# Side-chain swaps in a minibinder against bacterial 3-hydroxyacyl-ACP dehydratase

Target, bacterial 3-hydroxyacyl-ACP dehydratase: MSLVNKQITDLVKNNLEYHDKTLCTKIKFDKSFVGFSGHFPDNPVLPGVIMIKVMTVMYELFKEKKYRLAQIKQAKFIEPILNDAIVNFFITINSENDNIILQGKILKSEKIVSKISLVLQEKLL

Starting minibinder, 63 residues: MLTVRIRFDFPPEKRAIARAERAKILAFLREEAREEGDSGATVTFEDDDDDGSRYSFRAKLER

The predicted pose of the binder on its target:
């Protein structure tokens, strides 16, 4: 397990909640988060792929299963997320045949900073 | 096939951030393909116009 994946898992676990068909967590990405490495010198910006990985980890922890990413239907990044921001993730879950569809709204200070739609499929090995 | 549609609504002065994100997303998609056993997979980008509008792109992962 990579260091970034371990840090994400630990961060997600702390506040993971399921309520009213919505899976949510709250994460503060401080300067020690390894995902900022090299992105960018003197201007830490949370990479967009971290938000995709957080959503996947949230669902994997919720279901206690492993999933593969089958599709990124859309990922809209409205505002860069800087270090020390407190970020709220809200995921609506739907299923269609073997596909799990996650629709995420990512907020900072009650403001939507990203909207991401993913398709996951269970790993069967 | 892994298909991807990405959009950055960043203002023009932050477009360099959006382009760096493209490289990160490419690396992420290649790693996802490697974990699925598709080491021969290729990723193609279908960039949208970036001449003063929002920066966006689409990508396909092909086996």
């Amino acid at each position: 397990m990579s260091l970034v994946n371990k840090q994400i898992t630990d961060l997600v676990k702390n506040n993971l909640e399921y309520h009213d068909k919505t899976l949510c967590t709250k994460i503060k990405f401080d300067k020690s988060f390894v995902g900022f490495s090299g992105h960018f010198p003197d201007n830490p910006v949370l990479p967009g792929v971290i938000m995709i990985k957080v959503m996947t980890v949230m669902y994997e922890l919720f279901k206690e299963k492993k999933y593969r990413l089958a599709q990124i239907k859309q990922a809209k990044f409205i505002e860069p997320i800087l270090n020390d921001a407190i970020v709220n993730f809200f995921i609506t879950i739907n299923s269609e045949n073997d596909n799990i569809i996650l629709q995420g709204k990512i907020l900072k200070s009650e403001k939507i900073v990203s909207k991401i739609s993913l398709v996951l499929q269970e790993k069967l090995l | 096939m892994l298909t991807v549609r990405i959009r950055f609504d960043f203002p023009p002065e932050k477009r360099a951030i959006a382009r760096a994100e493209r490289a990160k997303i490419l690396a992420f998609l290649r790693e996802e393909a490697r974990e699925e056993g598709d080491s021969g997979a290729t990723v193609t980008f279908e960039d949208d116009d970036d001449d003063g509008s929002r920066y966006s792109f689409r990508a396909k992962l092909e086996r």

The site combined an exposed target strand, Q71 to F77, with a neighbouring helix and loops. The binder's first strand paired with it through backbone hydrogen bonds, and the following loop covered target F77 to P80. The binder's helix ran from target H39 and F40, across V49, to R68 and L69.

All structures and outcomes below were predicted by a structural model and, though plausible, have not been checked by experiment. Each variant was compared with its parent, the best design up to that point. Swaps always refer to binder residues.

## The helix at target H39 and the paired strand

F10→I/K14→I/E21→S was predicted to diminish binding. In the parent, binder F10 and K14 rested on target P80, while binder E21 hydrogen-bonded to target H39 and the G48 backbone. The variant could not be placed reliably, and no single swap could be blamed.

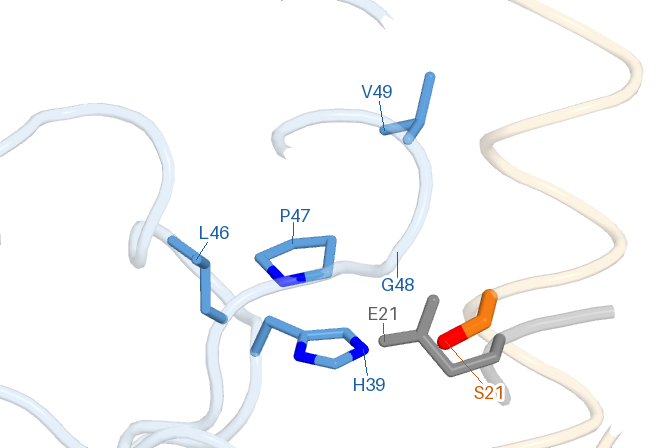
E21→S, with the old side chain in gray, the new one in orange, and target residues including H39, P47 and G48 in blue. In every panel, a dashed line is a polar contact in that particular model; the text counts only contacts that most of the models share.

E21→A alone also gave a predicted loss, leaving the starting design as the parent. The variant's position on the target was uncertain, but alanine's methyl group cannot accept hydrogen bonds, which suggested that the links to target H39 and G48 mattered.

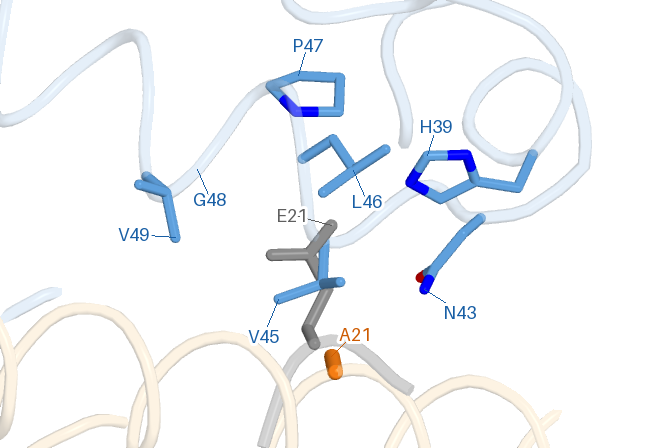
E21→A beside target H39, P47 and G48.

With R5→N/E21→D, the modelled interaction got stronger, and this variant became the parent. Binder N5 kept the backbone pairing with target I72 and A75, and D21 reproduced the glutamate's contacts with target H39, P47 and G48. A shorter carboxylate side chain may give up less freedom on binding, but the unchanged contacts did not reveal which swap helped.

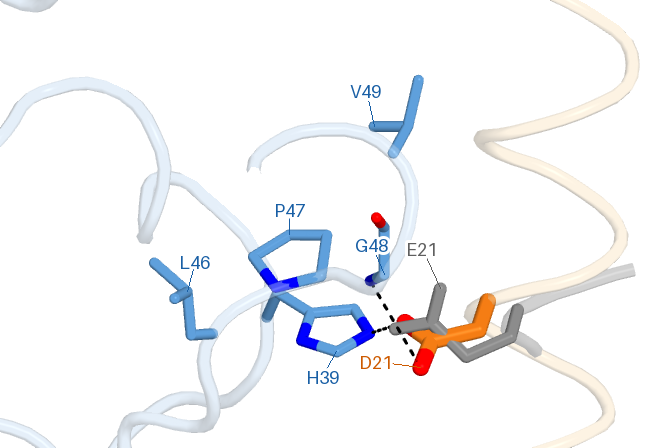
E21→D beside target H39, P47 and G48.

R7→E was predicted to be tolerated, without benefit, and was not kept. Binder E7 retained the backbone bonds to target A75 and F77 and leaned against K76, but binder D9 lost its salt bridge to that lysine. One contact may simply have offset the other.

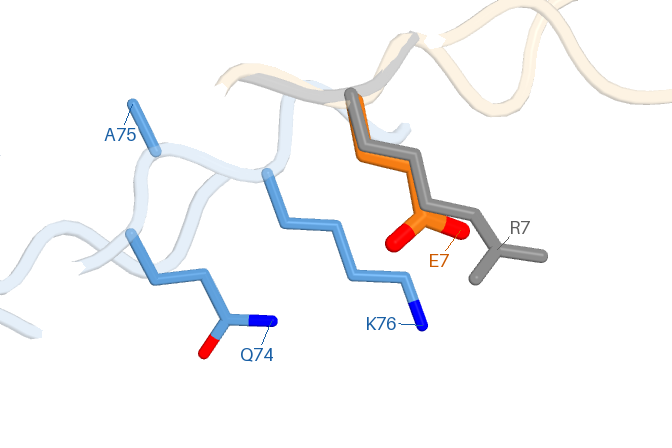
R7→E near target Q74, A75 and K76.

## The strand and loop along target L69 to P80

For D9→E/F10→I/I25→A, the result was a predicted loss. Binder D9 had paired with target K76, F10 had spanned target F77 to P80, and I25 had grazed target V49 and F77. No dependable arrangement emerged for the variant. Less nonpolar surface and a displaced carboxylate were both possible causes.

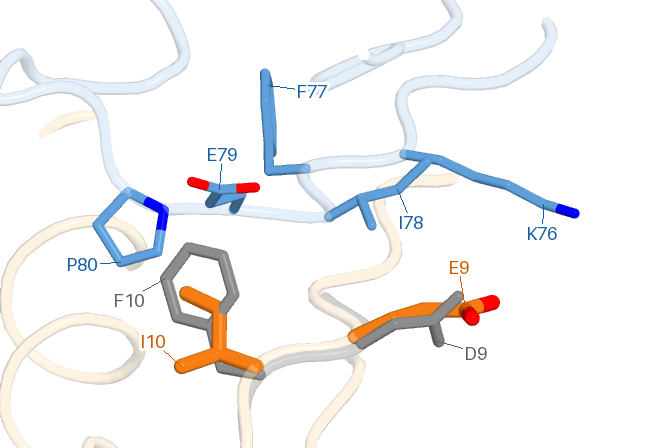
F10→I and D9→E alongside target K76 to P80.

N5→T was predicted to be damaging, and the binding geometry became uncertain. Binder N5 had held target I72 and A75 through backbone atoms, which threonine shares. Since threonine also generally suits strands, the contacts did not explain the result.

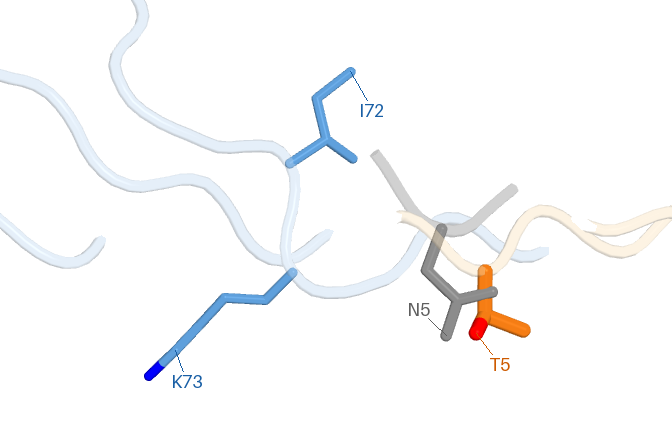
N5→T near target I72 and K73.

L2→K/F10→L weakened the modelled interaction. In the parent, binder L2 lay against target L69, A70 and Q71, while the F10 ring covered the far end of the target strand. Adding charge at one end or removing the ring at the other could have loosened the pairing, though the variant had no trustworthy placement to show it.

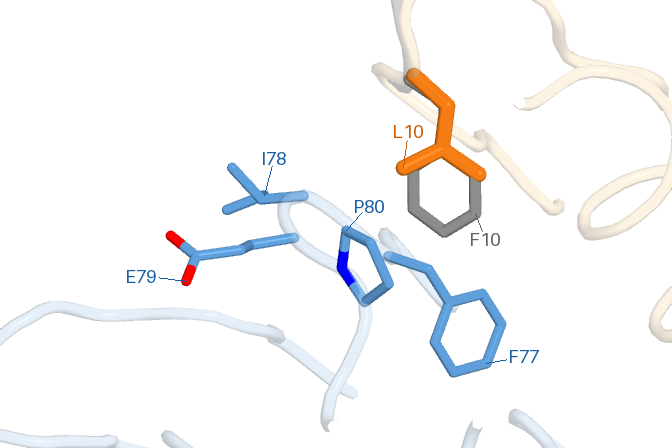
F10→L beside target F77, I78, E79 and P80.

## The nonpolar surface around target I72 and F77

D21→G/L29→D produced a large predicted loss, with no well-defined complex. Glycine removed the carboxylate that had bonded to target H39 and G48, and aspartate put a charge where binder L29 had brushed target I72. Both new residues also favor helices less than those they replaced, so the binder's own helix may have suffered.

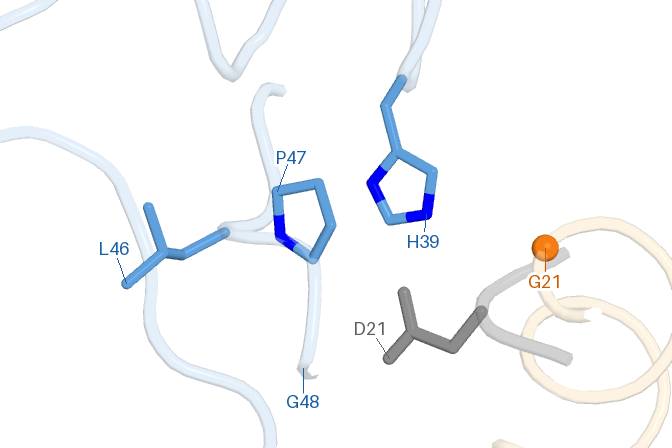
D21→G, overlaid on the parent's pose, near target H39, P47 and G48.

F8→W was predicted to boost binding and was carried forward. Binder W8 lay against target F77, as phenylalanine had. Binder I25 now also pressed on F77, and N5 gained a hydrogen bond to the target K73 backbone, although binder F28 lost contact with target I52. The larger ring probably filled the space around F77 more completely.

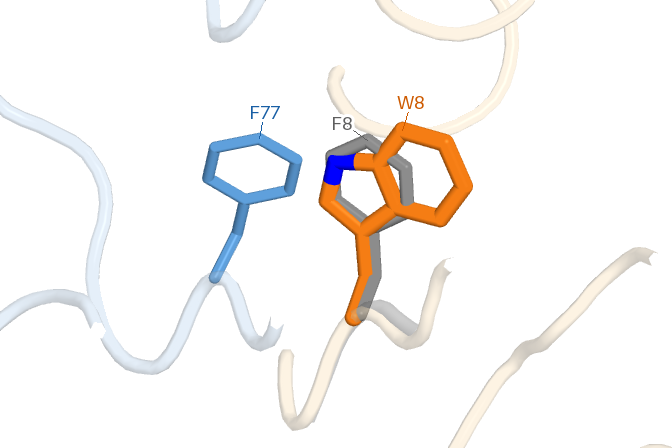
F8→W beside target F77.

With I25→R, the modelled interaction got much weaker. Binder I25 had sat against target V49 and F77, and the variant found no convincing fit. A long, charged side chain was probably hard to accommodate between these nonpolar groups.

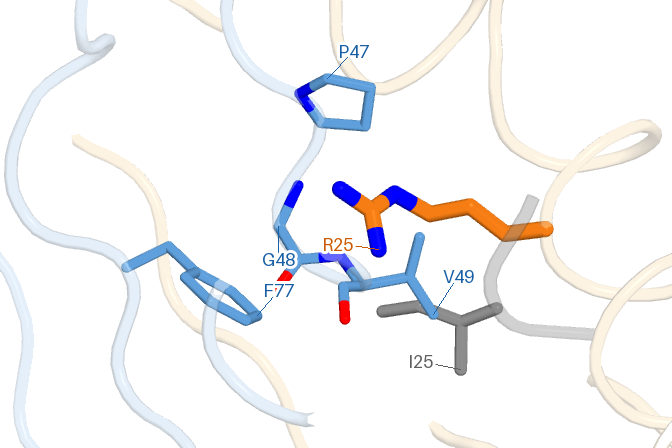
I25→R, overlaid on the parent's pose, near target V49 and F77.

W8→L/K24→V/L29→W was predicted to be severely damaging. It shrank the side chains that had met target F77 (binder W8) and target H39 and P47 (binder K24), and added bulk near target L69 and I72. Without a reliable structure, lost packing could not be distinguished from crowding.

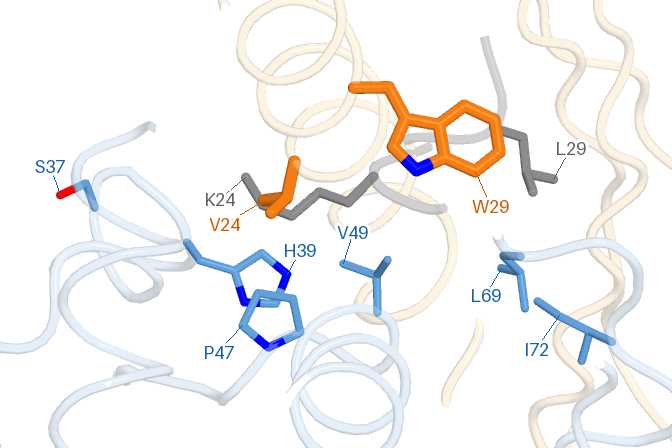
K24→V and L29→W with target H39, P47, L69 and I72.

M1→V left predicted binding essentially unchanged, so the parent stayed. Binder M1 had only skimmed target A70, and valine made no lasting contact, consistent with a terminus that contributed little.

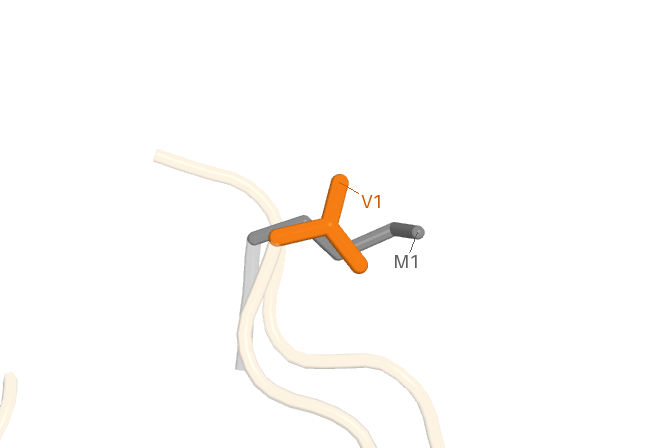
M1→V, with no target residue near enough to be drawn.

L29→Q was predicted to diminish binding. Like leucine, glutamine made only glancing contact with target L69 and I72, but neighbouring binder F28 lost its packing on L69. Leucine may therefore have served mainly to support the helix and position its neighbour.

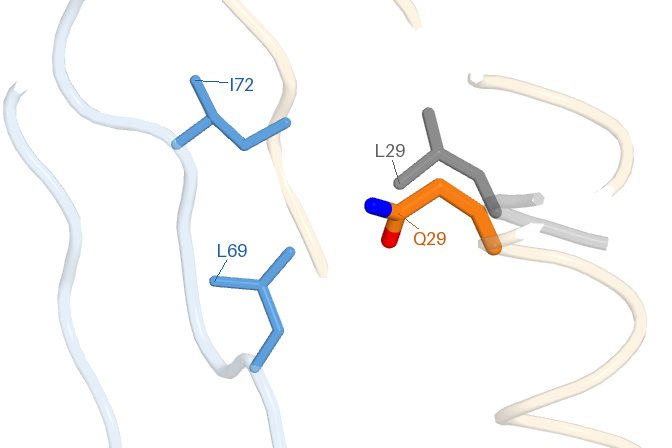
L29→Q near target L69 and I72.

W8→Y/F10→I brought a predicted loss. Binder Y8 still met target F77, but I10 scarcely reached it and gave up target I78, E79 and P80. Binder I6 also came away from target I72. The uncovered target loop was a plausible cause, although the smaller ring at position 8 could have contributed.

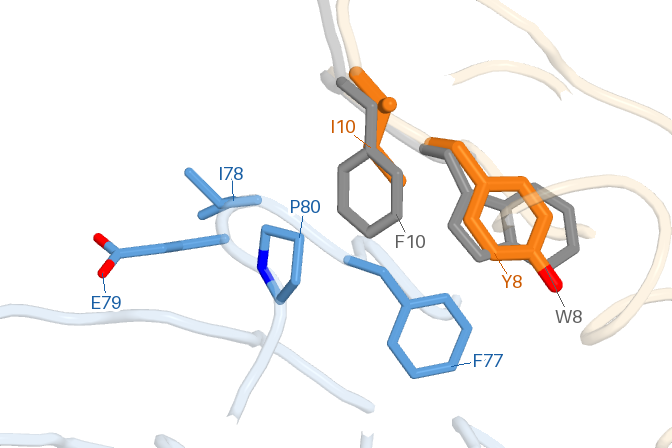
F10→I and W8→Y alongside target F77 to P80.

V4→A was predicted to be advantageous and entered the parent. Alanine still touched target I72, and binder F28 regained target I52, while binder L2 lost its packing on target Q71. The smaller side chain may have let the strand and helix settle more comfortably onto the surface.

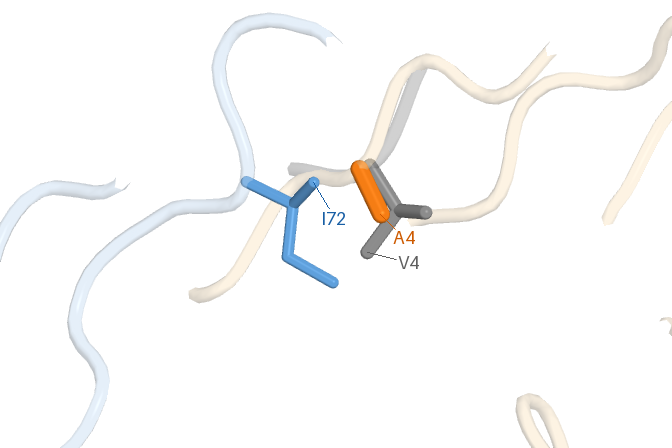
V4→A beside target I72.

## The strand and the target loops at S37 and P80

T3→L/I6→V/K24→R gave a large predicted gain and became the parent. Binder R24 kept lysine's contacts with target H39 and P47, reached V49, and hydrogen-bonded to the backbones of G35 and S37. Its guanidinium group is well suited to bridging exposed carbonyls, but this swap was not tested alone.

On the strand, binder L3 lost threonine's hydrogen bond to target Q71 while staying paired with I72. Binder V6 kept target A75 and F77 but released I72. Elsewhere, binder L2 exchanged packing on target L69 and A70 for a backbone bond to Q71, and binder I25 replaced F28 against target I52.

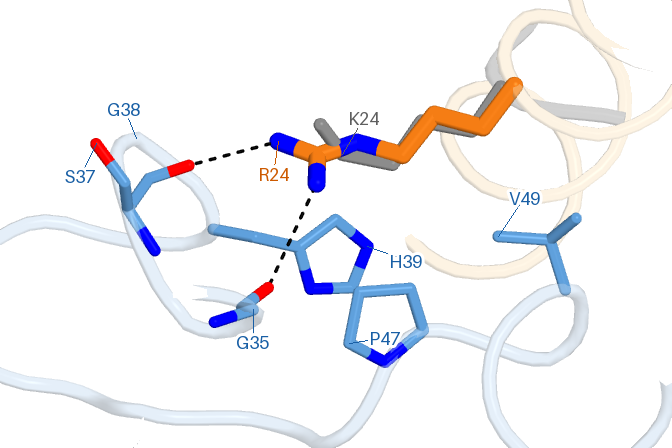
K24→R among target G35, S37, H39, P47 and V49.

R7→E/F10→Y/F57→I was predicted to diminish binding sharply. Binder E7 removed a like charge beside target K76, Y10 kept the loop contacts, and neither residue at position 57 engaged the target steadily. Despite added packing on target Q71, I72 and I52, the hydrogen bonds from binder D21 to target H39 and from binder L2 to target Q71 disappeared, as did binder R24's contact with target V49. Because R7→E had been neutral in an earlier parent, the added hydroxyl or altered packing within the binder seemed likelier causes.

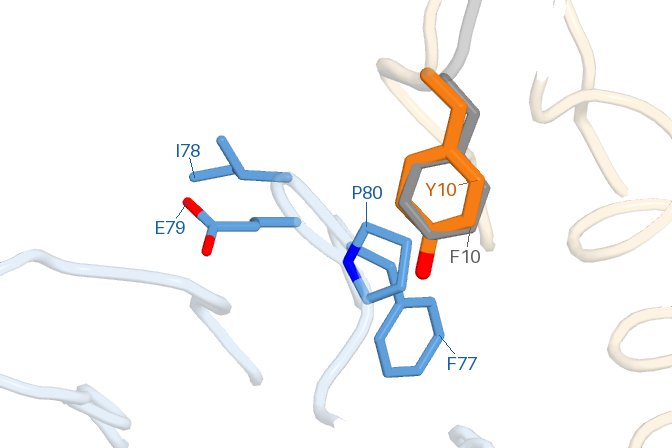
F10→Y beside target F77, I78, E79 and P80.

K14→L made the modelled interaction weaker and was dropped. Leucine rested on target P80 just as lysine had, and binder L29 gained packing on target I72, so the contacts offered no clear reason for the decline.

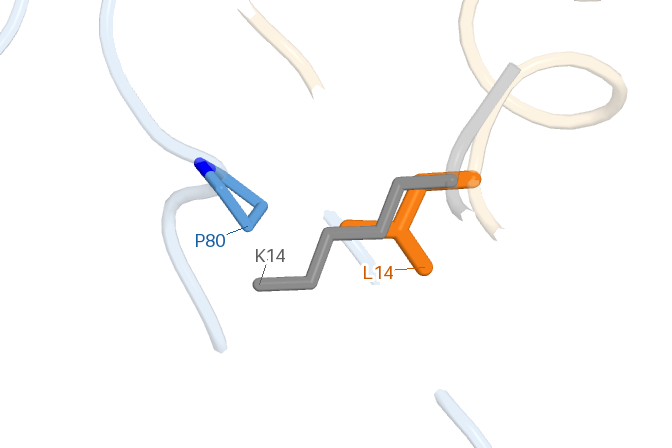
K14→L beside target P80.

## The interface as a whole

The best design overall: MLLANVRWDFPPEKRAIARADRARILAFLREEAREEGDSGATVTFEDDDDDGSRYSFRAKLER

It carried T3→L/V4→A/R5→N/I6→V/F8→W/E21→D/K24→R. Its predicted binding was far stronger than that of the starting design, and its interface was modelled with confidence. Along the helix, binder E32 also hydrogen-bonded to the target L69 backbone, and binder E36 formed a salt bridge with target R68.

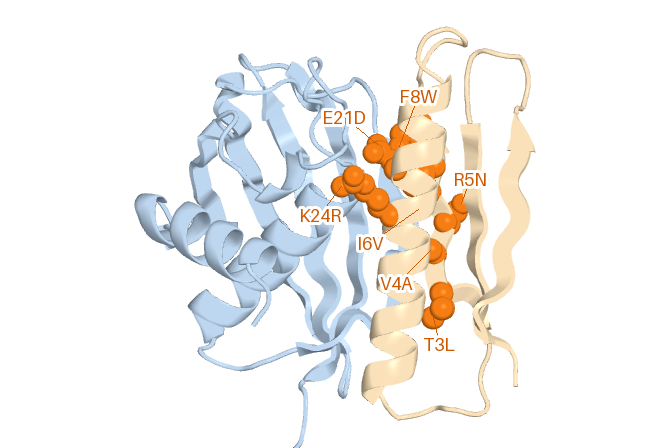
The final complex, with the target in pale blue, the binder in pale orange, and side chains changed from the start as orange spheres.

The predictions favored a binder strand paired by its backbone with target I72, A75 and F77, with a small side chain at position 4. Around target F77 they favored tryptophan at binder position 8, phenylalanine at 10 and nonpolar isoleucine at 25. Near target H39 the preference was polar: a carboxylate at binder position 21 and an arginine at 24 that reached the target's loop backbone. D21 and R24, like L3, N5 and V6, were introduced only in combination.

The predictions argued against removing the carboxylate at 21, placing a positive charge at 25 or a polar residue at 29, and using threonine at 5 or leucine at 14. Every variant that replaced binder F10 also showed a predicted loss, although each carried other swaps.